User: The target is a GAF domain-containing protein from Bacillus.

Target sequence: MLVYIQKNPTTTEGVLNRIQKILDGLAADIKTDIGEKHRCGFWAADEESLRLICGSSGFPQEYTSSRELPINDSIAGRCFRKSQIINVADETTDGDWSESDSSNTYKSLICIPIKDWGVVTIDAKREMNDNTLQIAQLYCSIISGFLGELYEFMQAEDSRAIFEQSLISEDEVAVNVES

Starting antibody Fv, numbered sequentially along each chain: VH: QVQLVQSGAEVKKPGSSVKVSCKASGGSLFDMDLSWVRQAPGQGLEWMGWIDVTKGEANYAQKFQGRVIITADESSNTAYMELNSLKSEDTAVYYCAKTEYVANRPFASGPHGILKIWGQGTMVTVSS VL: DIVLTQTPLSLPVSLGDQASISCRSSQSLLGSDGSNSLHWYLQKPGQSPKLLIYKVSKRASGVPDRFSGSGSGTDFTLKISRVEAEDLGVYFCSQYLKNVPFTFGAGTKLELK

Structure prediction before any mutation:
Amino acid sequence: MLVYIQKNPTTTEGVLNRIQKILDGLAADIKTDIGEKHRCGFWAADEESLRLICGSSGFPQEYTSSRELPINDSIAGRCFRKSQIINVADETTDGDWSESDSSNTYKSLICIPIKDWGVVTIDAKREMNDNTLQIAQLYCSIISGFLGELYEFMQAEDSRAIFEQSLISEDEVAVNVES
Amino acid sequence: QVQLVQSGAEVKKPGSSVKVSCKASGGSLFDMDLSWVRQAPGQGLEWMGWIDVTKGEANYAQKFQGRVIITADESSNTAYMELNSLKSEDTAVYYCAKTEYVANRPFASGPHGILKIWGQGTMVTVSS
Amino acid sequence: DIVLTQTPLSLPVSLGDQASISCRSSQSLLGSDGSNSLHWYLQKPGQSPKLLIYKVSKRASGVPDRFSGSGSGTDFTLKISRVEAEDLGVYFCSQYLKNVPFTFGAGTKLELK
């Protein structure tokens, strides 16, 4: 159960819904380039892990409560650590590949850093071209801009901390109604 | 899982150079951030610089700028630290250490770097 | 450069004693996110340093709960609730603050009386 922060018009549920819509738009726009099943996820860094915050269709429902990628031993982790875009045609050949990084369903991976907060991943069955990458970068700039403005709009550190925890919590988090 | 294995002890004369190696085993140097840290006998630890192995870019502590060269060779899975114009006060154990990253919470500014995996150390003695 | 000052430099103890080691930074280690970039290492005789505590109070894997860290800003403390023989060695505090080089304290030698 989520209790919304009402200090400003933005709530945790509303923020997650906006990020979800941006990811769904990304998935729709790259569909014609990929021509097959794919998924887009937004992962936030927390301690030694990247935690799935939300994703387009193709992620099992339980992933947002349990799926973690190690920051120091995953392809997405390298994207985060280096603040660099990674486009891998076959993730099983990458030096940071591990069982926790991938499923046998998807072979290719694009990772795009979202400032120093997290990453967006795109999984597909085949190598993704430069046009798909350019589309993904555009949507990631929208996510970065939205979250940057939101974070500055939140003035109280307590409000920021509660919001951040609600993004990564598996359990429902009771958040104080706006004071 | 990854181990860092350094080259053996060296005895050098003042004015010469030393090049210490640091080989990764049980894993790859790929994308590692490696620091070099030294410890004079009976003294504390002193950070010398680091290399981003993927980018091949090194950054040096001011004290060592101009005397130290840090490099990496992915084909041999080995990093190197070369210290030039040796003086007796350069007598120390030299360590390589791998940085690992830990984030605080979502949207926090940057992750923390910690030196988690250390090589065994290489004693360099500078004497005439 | 950030200077880390450790006290005491030598701490004689008996086994079973509580031990307390202080680290003071010349500048605040408090980041804009409310976290402090202060870490502790233990170097046993003849060994490389090993990470003990990171981010002030988080124990590294395999570190017993008799080790605890506290502090914020410029003043930090490492405590050992009940010293054991395997705890003897030199303790270093360390910092990594963005755009500032890694630095270490001079070390505190925990040794038997």
């Amino acid at each position: 159960m989520l209790v919304y922060i009402q200090k400003n018009p933005t709530t945790t549920e509303g923020v997650l819904n906006r990020i979800q819509k941006i990811l769904d738009g990304l998935a729709a726009d790259i569909k014609t380039d990929i021509g097959e099943k794919h998924r887009c996820g937004f992962w936030a860094a927390d301690e030694e892990s990247l935690r799935l915050i939300c994703g387009s269709s193709g992620f099992p429902q339980e992933y947002t409560s349990s799926r973690e990628l190690p920051i120091n031993d995953s392809i997405a982790g390298r994207c985060f650590r280096k603040s660099q875009i990674i486009n891998v045609a076959d993730e099983t050949t990458d030096g940071d590949w591990s069982e926790s990084d991938s499923s046998n369903t998807y072979k290719s991976l694009i990772c795009i850093p979202i400032k120093d907060w997290g990453v967006v991943t795109i999984d597909a069955k085949r190598e993704m071209n430069d046009n798909t990458l350019q589309i993904a970068q555009l949507y990631c700039s929208i996510i970065s801009g939205f979250l940057g403005e939101l974070y500055e709009f939140m003035q109280a550190e307590d409000s920021r901390a509660i919001f951040e925890q609600s993004l990564i919590s598996e359990d429902e988090v009771a958040v104080n109604v706006e004071s | 899982q990854v181990q860092l294995v350094q080259s053996g002890a060296e005895v050098k004369k003042p004015g010469s150079s030393v090049k210490v190696s640091c080989k990764a085993s049980g894993g790859s140097l790929f994308d590692m951030d490696l620091s070099w840290v030294r410890q004079a006998p009976g003294q504390g630890l002193e950070w010398m610089g680091w290399i981003d192995v993927t980018k091949g870019e090194a950054n040096y502590a001011q004290k060592f700028q101009g005397r130290v060269i840090i490099t990496a060779d992915e084909s041999s899975n080995t990093a190197y630290m070369e210290l030039n114009s040796l003086k007796s006060e350069d007598t120390a154990v030299y360590y390589c250490a791998k940085t690992e990253y830990v984030a605080n919470r979502p949207f926090a500014s940057g992750p923390h770097g910690i030196l988690k995996i250390w090589g065994q150390g290489t004693m360099v003695t500078v004497s005439s | 450069d950030i200077v880390l000052t450790q006290t005491p430099l030598s701490l004689p103890v008996s086994l079973g004693d509580q031990a307390s080691i202080s680290c003071r930074s010349s500048q605040s280690l408090l980041g804009s996110d409310g976290s402090n970039s202060l870490h502790w290492y233990l170097q046993k005789p003849g060994q490389s340093p090993k990470l003990l505590i990171y981010k002030v109070s988080k124990r590294a894997s395999g570190v017993p709960d008799r080790f605890s860290g506290s502090g914020s800003g410029t003043d930090f403390t490492l405590k050992i609730s009940r010293v054991e023989a395997e705890d003897l060695g030199v303790y270093f505090c360390s910092q990594y603050l963005k755009n500032v080089p890694f630095t270490f304290g001079a070390g505190t030698k925990l040794e038997l009386k």

Reply: All structures and binding outcomes here are computer predictions, not measurements.

User: In the first trial, is heavy A108L + P111K worth pursuing for binding?

Reply: Yes, it is predicted to bind better and becomes the incumbent. In CDR-H3, L108 rests against target Y151, which alanine did not reach. P111 only leaned on target F80, whereas K111 also hydrogen-bonds to the target's S83 and F80 and R81 backbone, and forms a salt bridge with D116. Either replacement could be responsible.

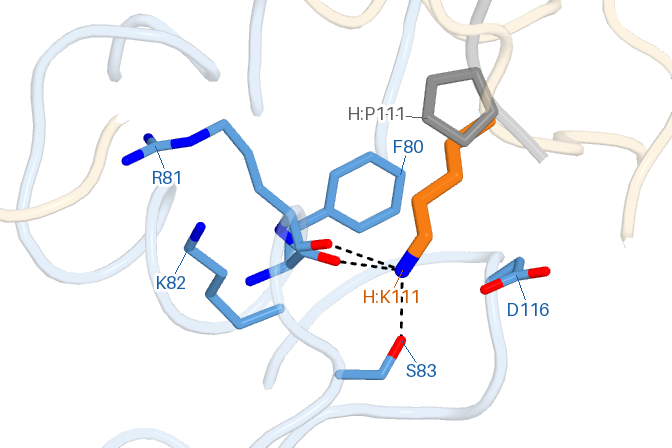
Heavy P111K beside target F80, R81, S83 and D116, with the old side chain gray, the new orange and the target blue. Here and below, any dashes link polar atoms that lie close in one sampled model; the description keeps to bonds found in a majority of the models.

User: Does heavy V102A + S109N retain less affinity than the incumbent?

Reply: Yes, far less is predicted. Shrinking heavy V102 trades contact with target E48 for E47, while N109, like serine, only grazes the target. Heavy F30 also leaves target R78, and light K55 loses its salt bridge to target E47, suggesting a wider disturbance.

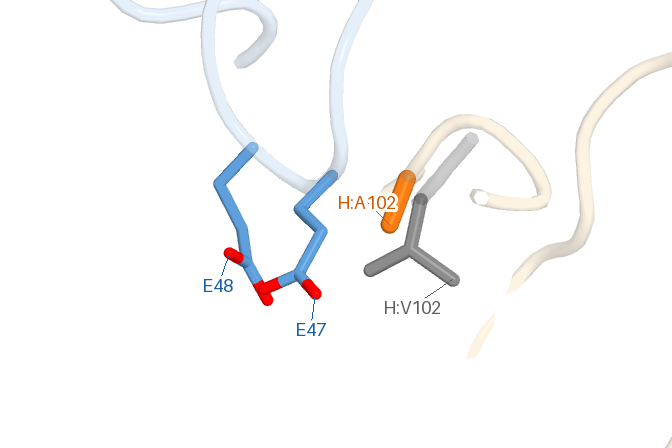
Heavy V102A near target E47 and E48.

User: Does heavy F30Y + Y101N + R105Y improve complementarity?

Reply: No, predicted binding worsens sharply, and the variant cannot be placed reliably. Previously, heavy F30 lay against target R78, Y101 against target R81, and R105 paired with target D46. Losing the Y101 ring or R105 charge could be costly, but the causes are inseparable.

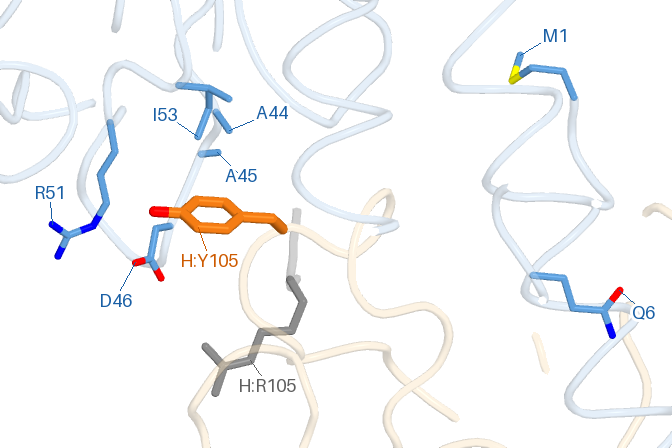
Heavy R105Y near target A45, D46 and R51.

User: Would heavy M32E + light K98Y bind any differently?

Reply: Yes, much more weakly in the prediction, with no dependable binding geometry. Heavy M32 only brushed target K82, and light K98 target D116, so these faint contacts do not explain the drop.

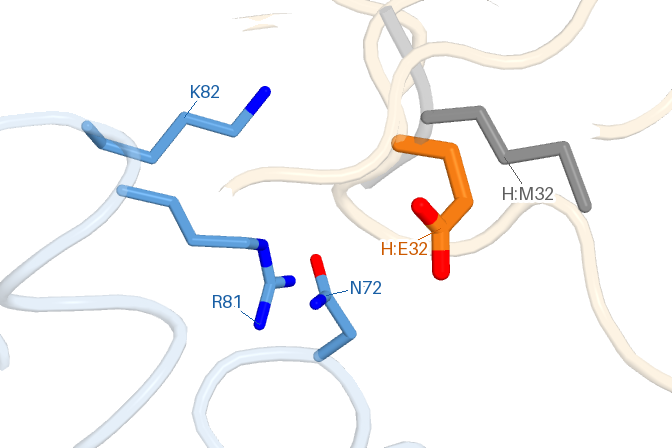
Heavy M32E near target N72, R81 and K82.

User: Which way does heavy N104G + S109L shift affinity?

Reply: Upward; predicted affinity rises, and both replacements join the incumbent. Both CDR-H3 positions previously made only glancing contact. G104 now forms a backbone hydrogen bond with target E47, perhaps helped by glycine's flexibility, and L109 lays a hydrophobic side chain against target D116, W117 and Y151. Heavy L108 also reaches target M154.

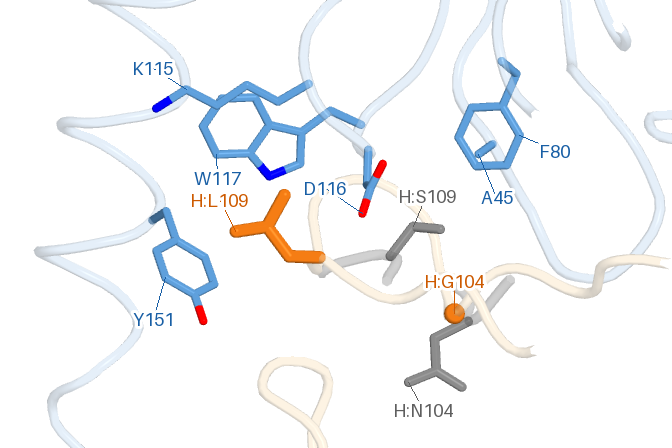
Heavy S109L and N104G near target A45, D116, W117 and Y151.

User: Is heavy M32Y + K55N + L108W worth pursuing?

Reply: No, it is expected to bind far worse, and its placement is uncertain. Heavy M32 and K55 merely skimmed target K82 and Q84, while L108 touched target M154. Tryptophan may be too bulky there, though it is not tested alone.

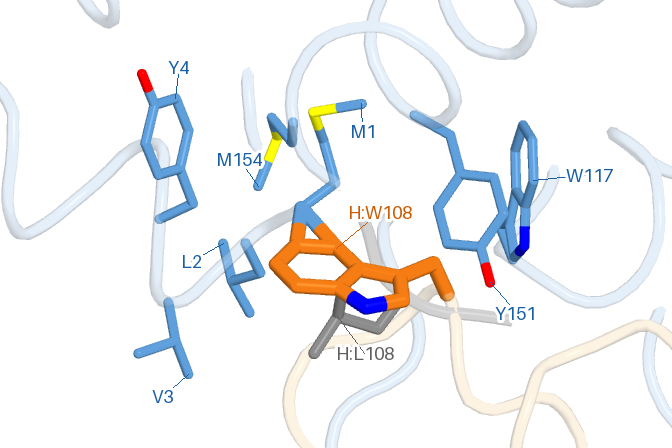
Heavy L108W near target W117, Y151 and M154.

User: Does heavy D31W + K98S + light K55N retain less affinity?

Reply: Yes, much less is predicted, and no trustworthy complex emerges. Heavy K98 was peripheral, but heavy D31 formed a salt bridge with target R81, as did light K55 with target E47. Removing these complementary charges plausibly hurts.

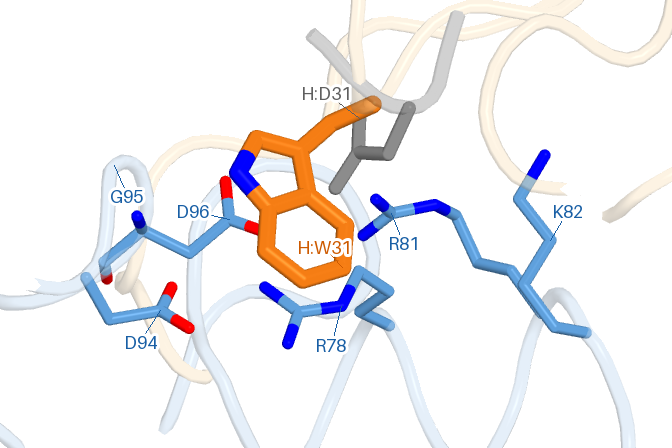
Heavy D31W, overlaid on the earlier design's pose, near target R78, R81, K82 and D96.

User: Does heavy E100K + light S32R improve complementarity?

Reply: No, modelled binding worsens. Heavy position 100 exchanges contact with target N72 for a salt bridge to E48. In CDR-L1, R32 makes a backbone hydrogen bond with target Y151, which serine scarcely touched. These contacts look favorable and leave the decline unexplained.

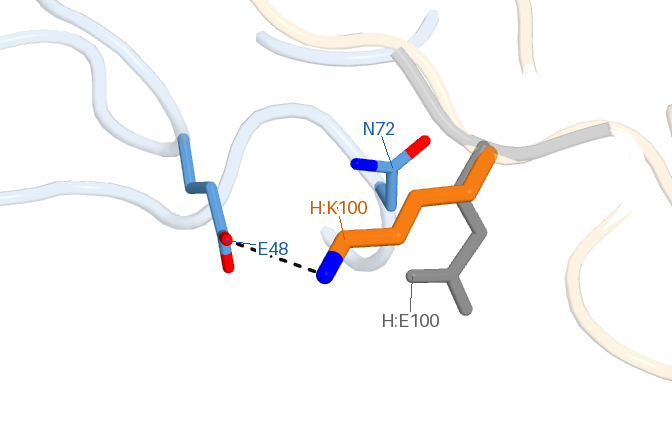
Heavy E100K near target E48 and N72.

User: Would heavy F107Y + G110T bind any differently?

Reply: Yes, far more weakly by prediction, without a convincing pose. Heavy F107 nestled among the target's hydrophobic V15, I19, F42, L147 and F163, where a hydroxyl may be unwelcome. Heavy G110 sat beside target F80 and D116, possibly without room for threonine.

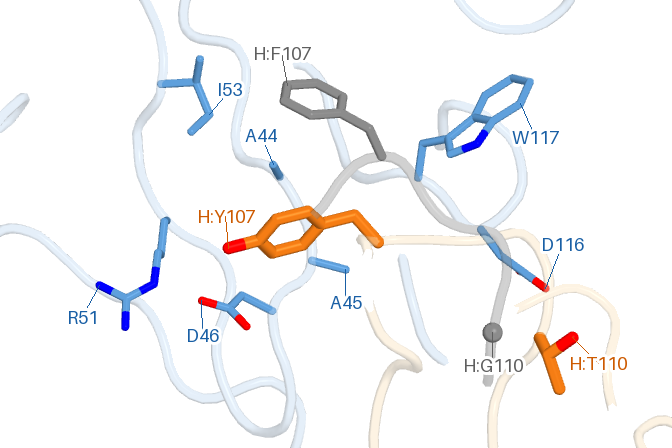
Heavy F107Y and G110T, overlaid on the earlier design's pose, near target I53, D116 and W117.

User: Which way does heavy A103K + F107L + G110R shift affinity?

Reply: Steeply downward in the prediction, and the binding mode is unresolved. Heavy A103 fitted against target A45, E47 and F80. Long, charged side chains at 103 and 110 may crowd the loop, while leucine may underfill the hydrophobic pocket F107 occupied.

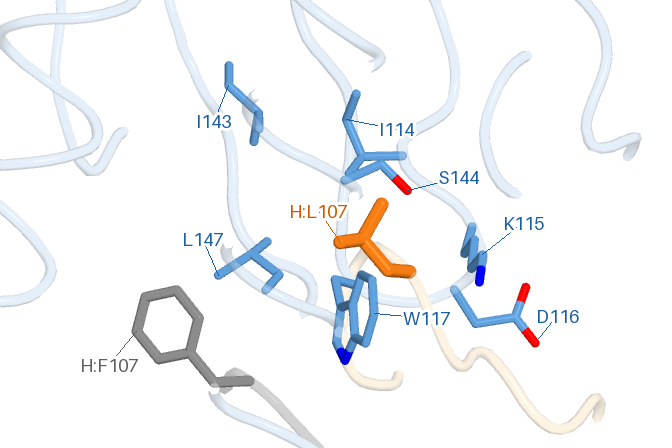
Heavy F107L, overlaid on the earlier design's pose, near target W117, I143 and L147.

User: Is heavy F30A + light Y54R worth pursuing?

Reply: No, it is predicted to bind worse. At light framework position 54, salt bridges to target E47 and E48 replace a hydrogen bond to E48. However, heavy A30 loses the ring's contact with target R78, and neighboring D31 loses its bonds to target R81 and K82. The CDR-H1 losses may outweigh the gains.

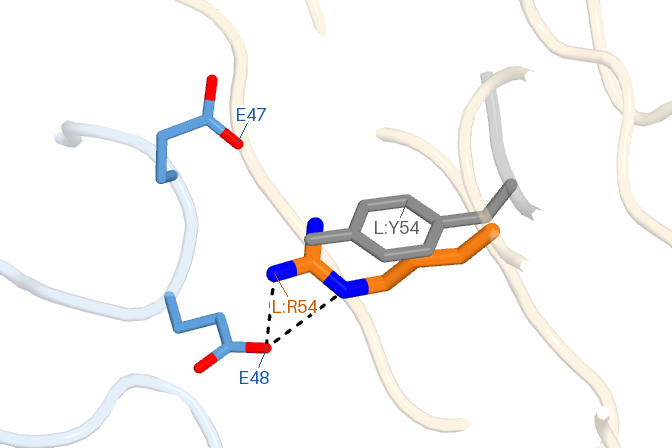
Light Y54R near target E47 and E48.

User: Does heavy E100D + L108M + L109V retain less affinity?

Reply: Yes, its computed affinity is lower. Heavy D100 still touches target N72, but position 108 moves from target M154 to R160, and the shorter V109 keeps target W117 and Y151 while losing D116. These conservative replacements may loosen the fit.

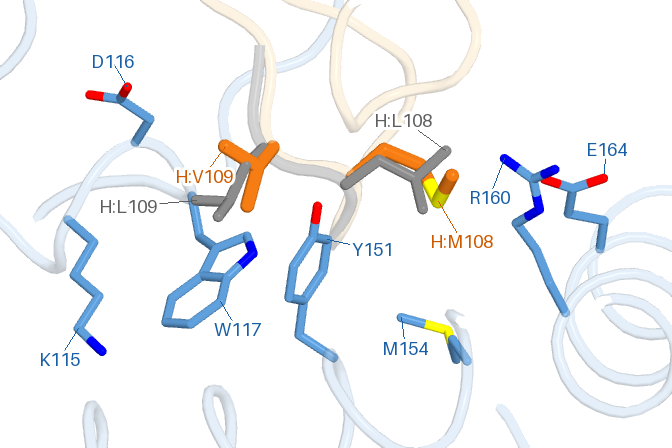
Heavy L108M and L109V near target W117, Y151, M154 and R160.

User: Does heavy E100K + G113A improve complementarity?

Reply: No, predicted binding worsens. Heavy K100 again leaves target N72 to pair with E48, and heavy 113 makes no lasting contact either way. Heavy F30 loses target R78 and D31 its hydrogen bond to target K82, which may offset the new salt bridge.

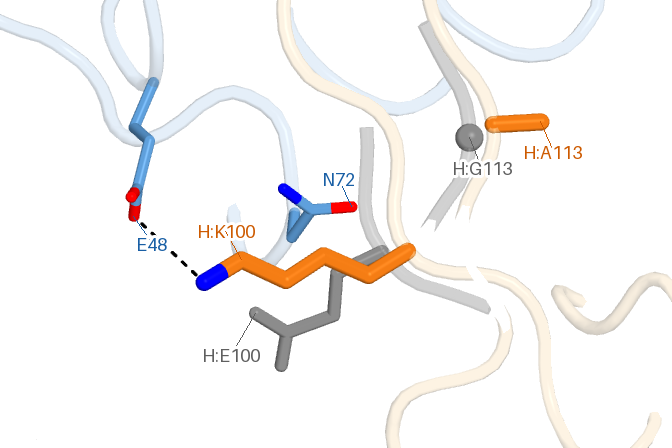
Heavy E100K and G113A, with target E48 and N72.

User: Would heavy E100K + L109G + light S32R bind any differently?

Reply: Yes, more strongly by prediction, so all three enter the incumbent. Heavy K100 stays against target N72, while G109 gives up leucine's packing. Light R32 makes its backbone hydrogen bond with target Y151 and takes over from heavy K111 in the salt bridge to target D116. Heavy G110 gains a backbone hydrogen bond to D116.

Only L109G separates this variant from the weaker heavy E100K + light S32R, so glycine helps in this setting, probably by letting the arginine reach D116.

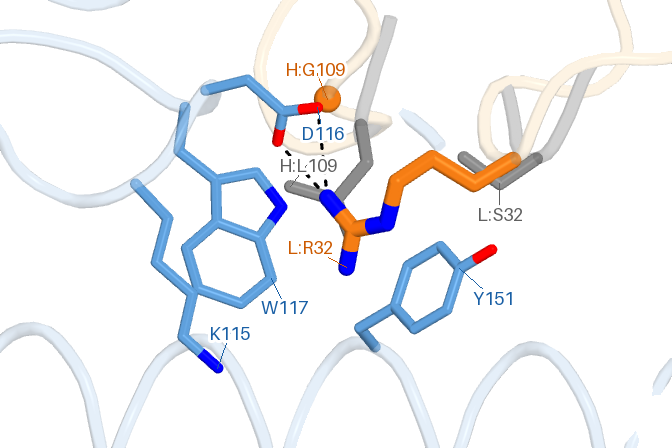
Light S32R and heavy L109G near target D116, W117 and Y151.

User: Which way does heavy F30N + G109L shift affinity?

Reply: Sharply downward in the prediction, so the incumbent stands. Heavy N30 loses target R78. Heavy L109 regains target D116, W117 and Y151, but light R32 and heavy G110 lose their bonds to D116. That suggests leucine and arginine compete for space, although F30N may contribute too.

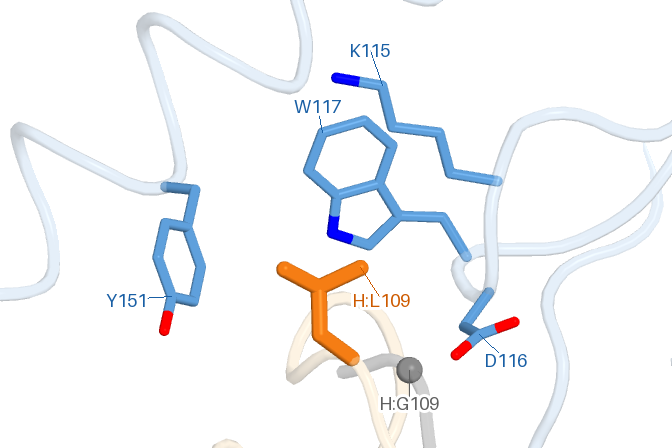
Heavy G109L near target D116, W117 and Y151.

User: Which design is best overall?

Reply: The incumbent carries heavy E100K + N104G + A108L + S109G + P111K + light S32R. It is predicted to bind far better than the start, with a confidently modelled interface.

Its sequence is: VH: QVQLVQSGAEVKKPGSSVKVSCKASGGSLFDMDLSWVRQAPGQGLEWMGWIDVTKGEANYAQKFQGRVIITADESSNTAYMELNSLKSEDTAVYYCAKTKYVAGRPFLGGKHGILKIWGQGTMVTVSS VL: DIVLTQTPLSLPVSLGDQASISCRSSQSLLGRDGSNSLHWYLQKPGQSPKLLIYKVSKRASGVPDRFSGSGSGTDFTLKISRVEAEDLGVYFCSQYLKNVPFTFGAGTKLELK

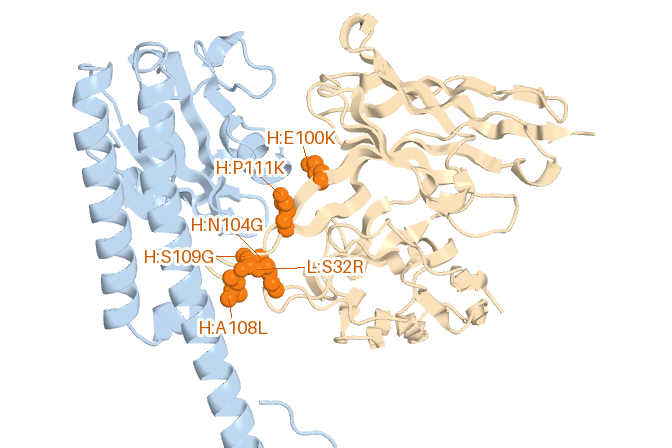
The final complex, with the target pale blue, the binder pale orange and side chains differing from the start as orange spheres.

User: What does this target want from a binder?

Reply: The predictions favor a CDR-H3 anchored by heavy F107 against target V15, I53 and L147. Small heavy A103 and G104 hydrogen-bond through their backbones to target E47, heavy Y101 lies against target R81, and heavy K111 bonds to the target's F80 and R81 backbone and S83.

Around that loop, they favor matched charges: heavy D31, D33 and D52 for the target's basic R81 and K82 patch, heavy R105 for target D46, and light K55 and K58 for target E47. Target D116 suits light R32 accompanied by glycines at heavy 109 and 110.

They argue against replacing heavy F30 or F107, enlarging heavy 103 or 110, and combining heavy L109 with light R32, though these warnings come from combined replacements. An added salt bridge is not enough by itself: every variant that gains one to target E48 is predicted to bind worse.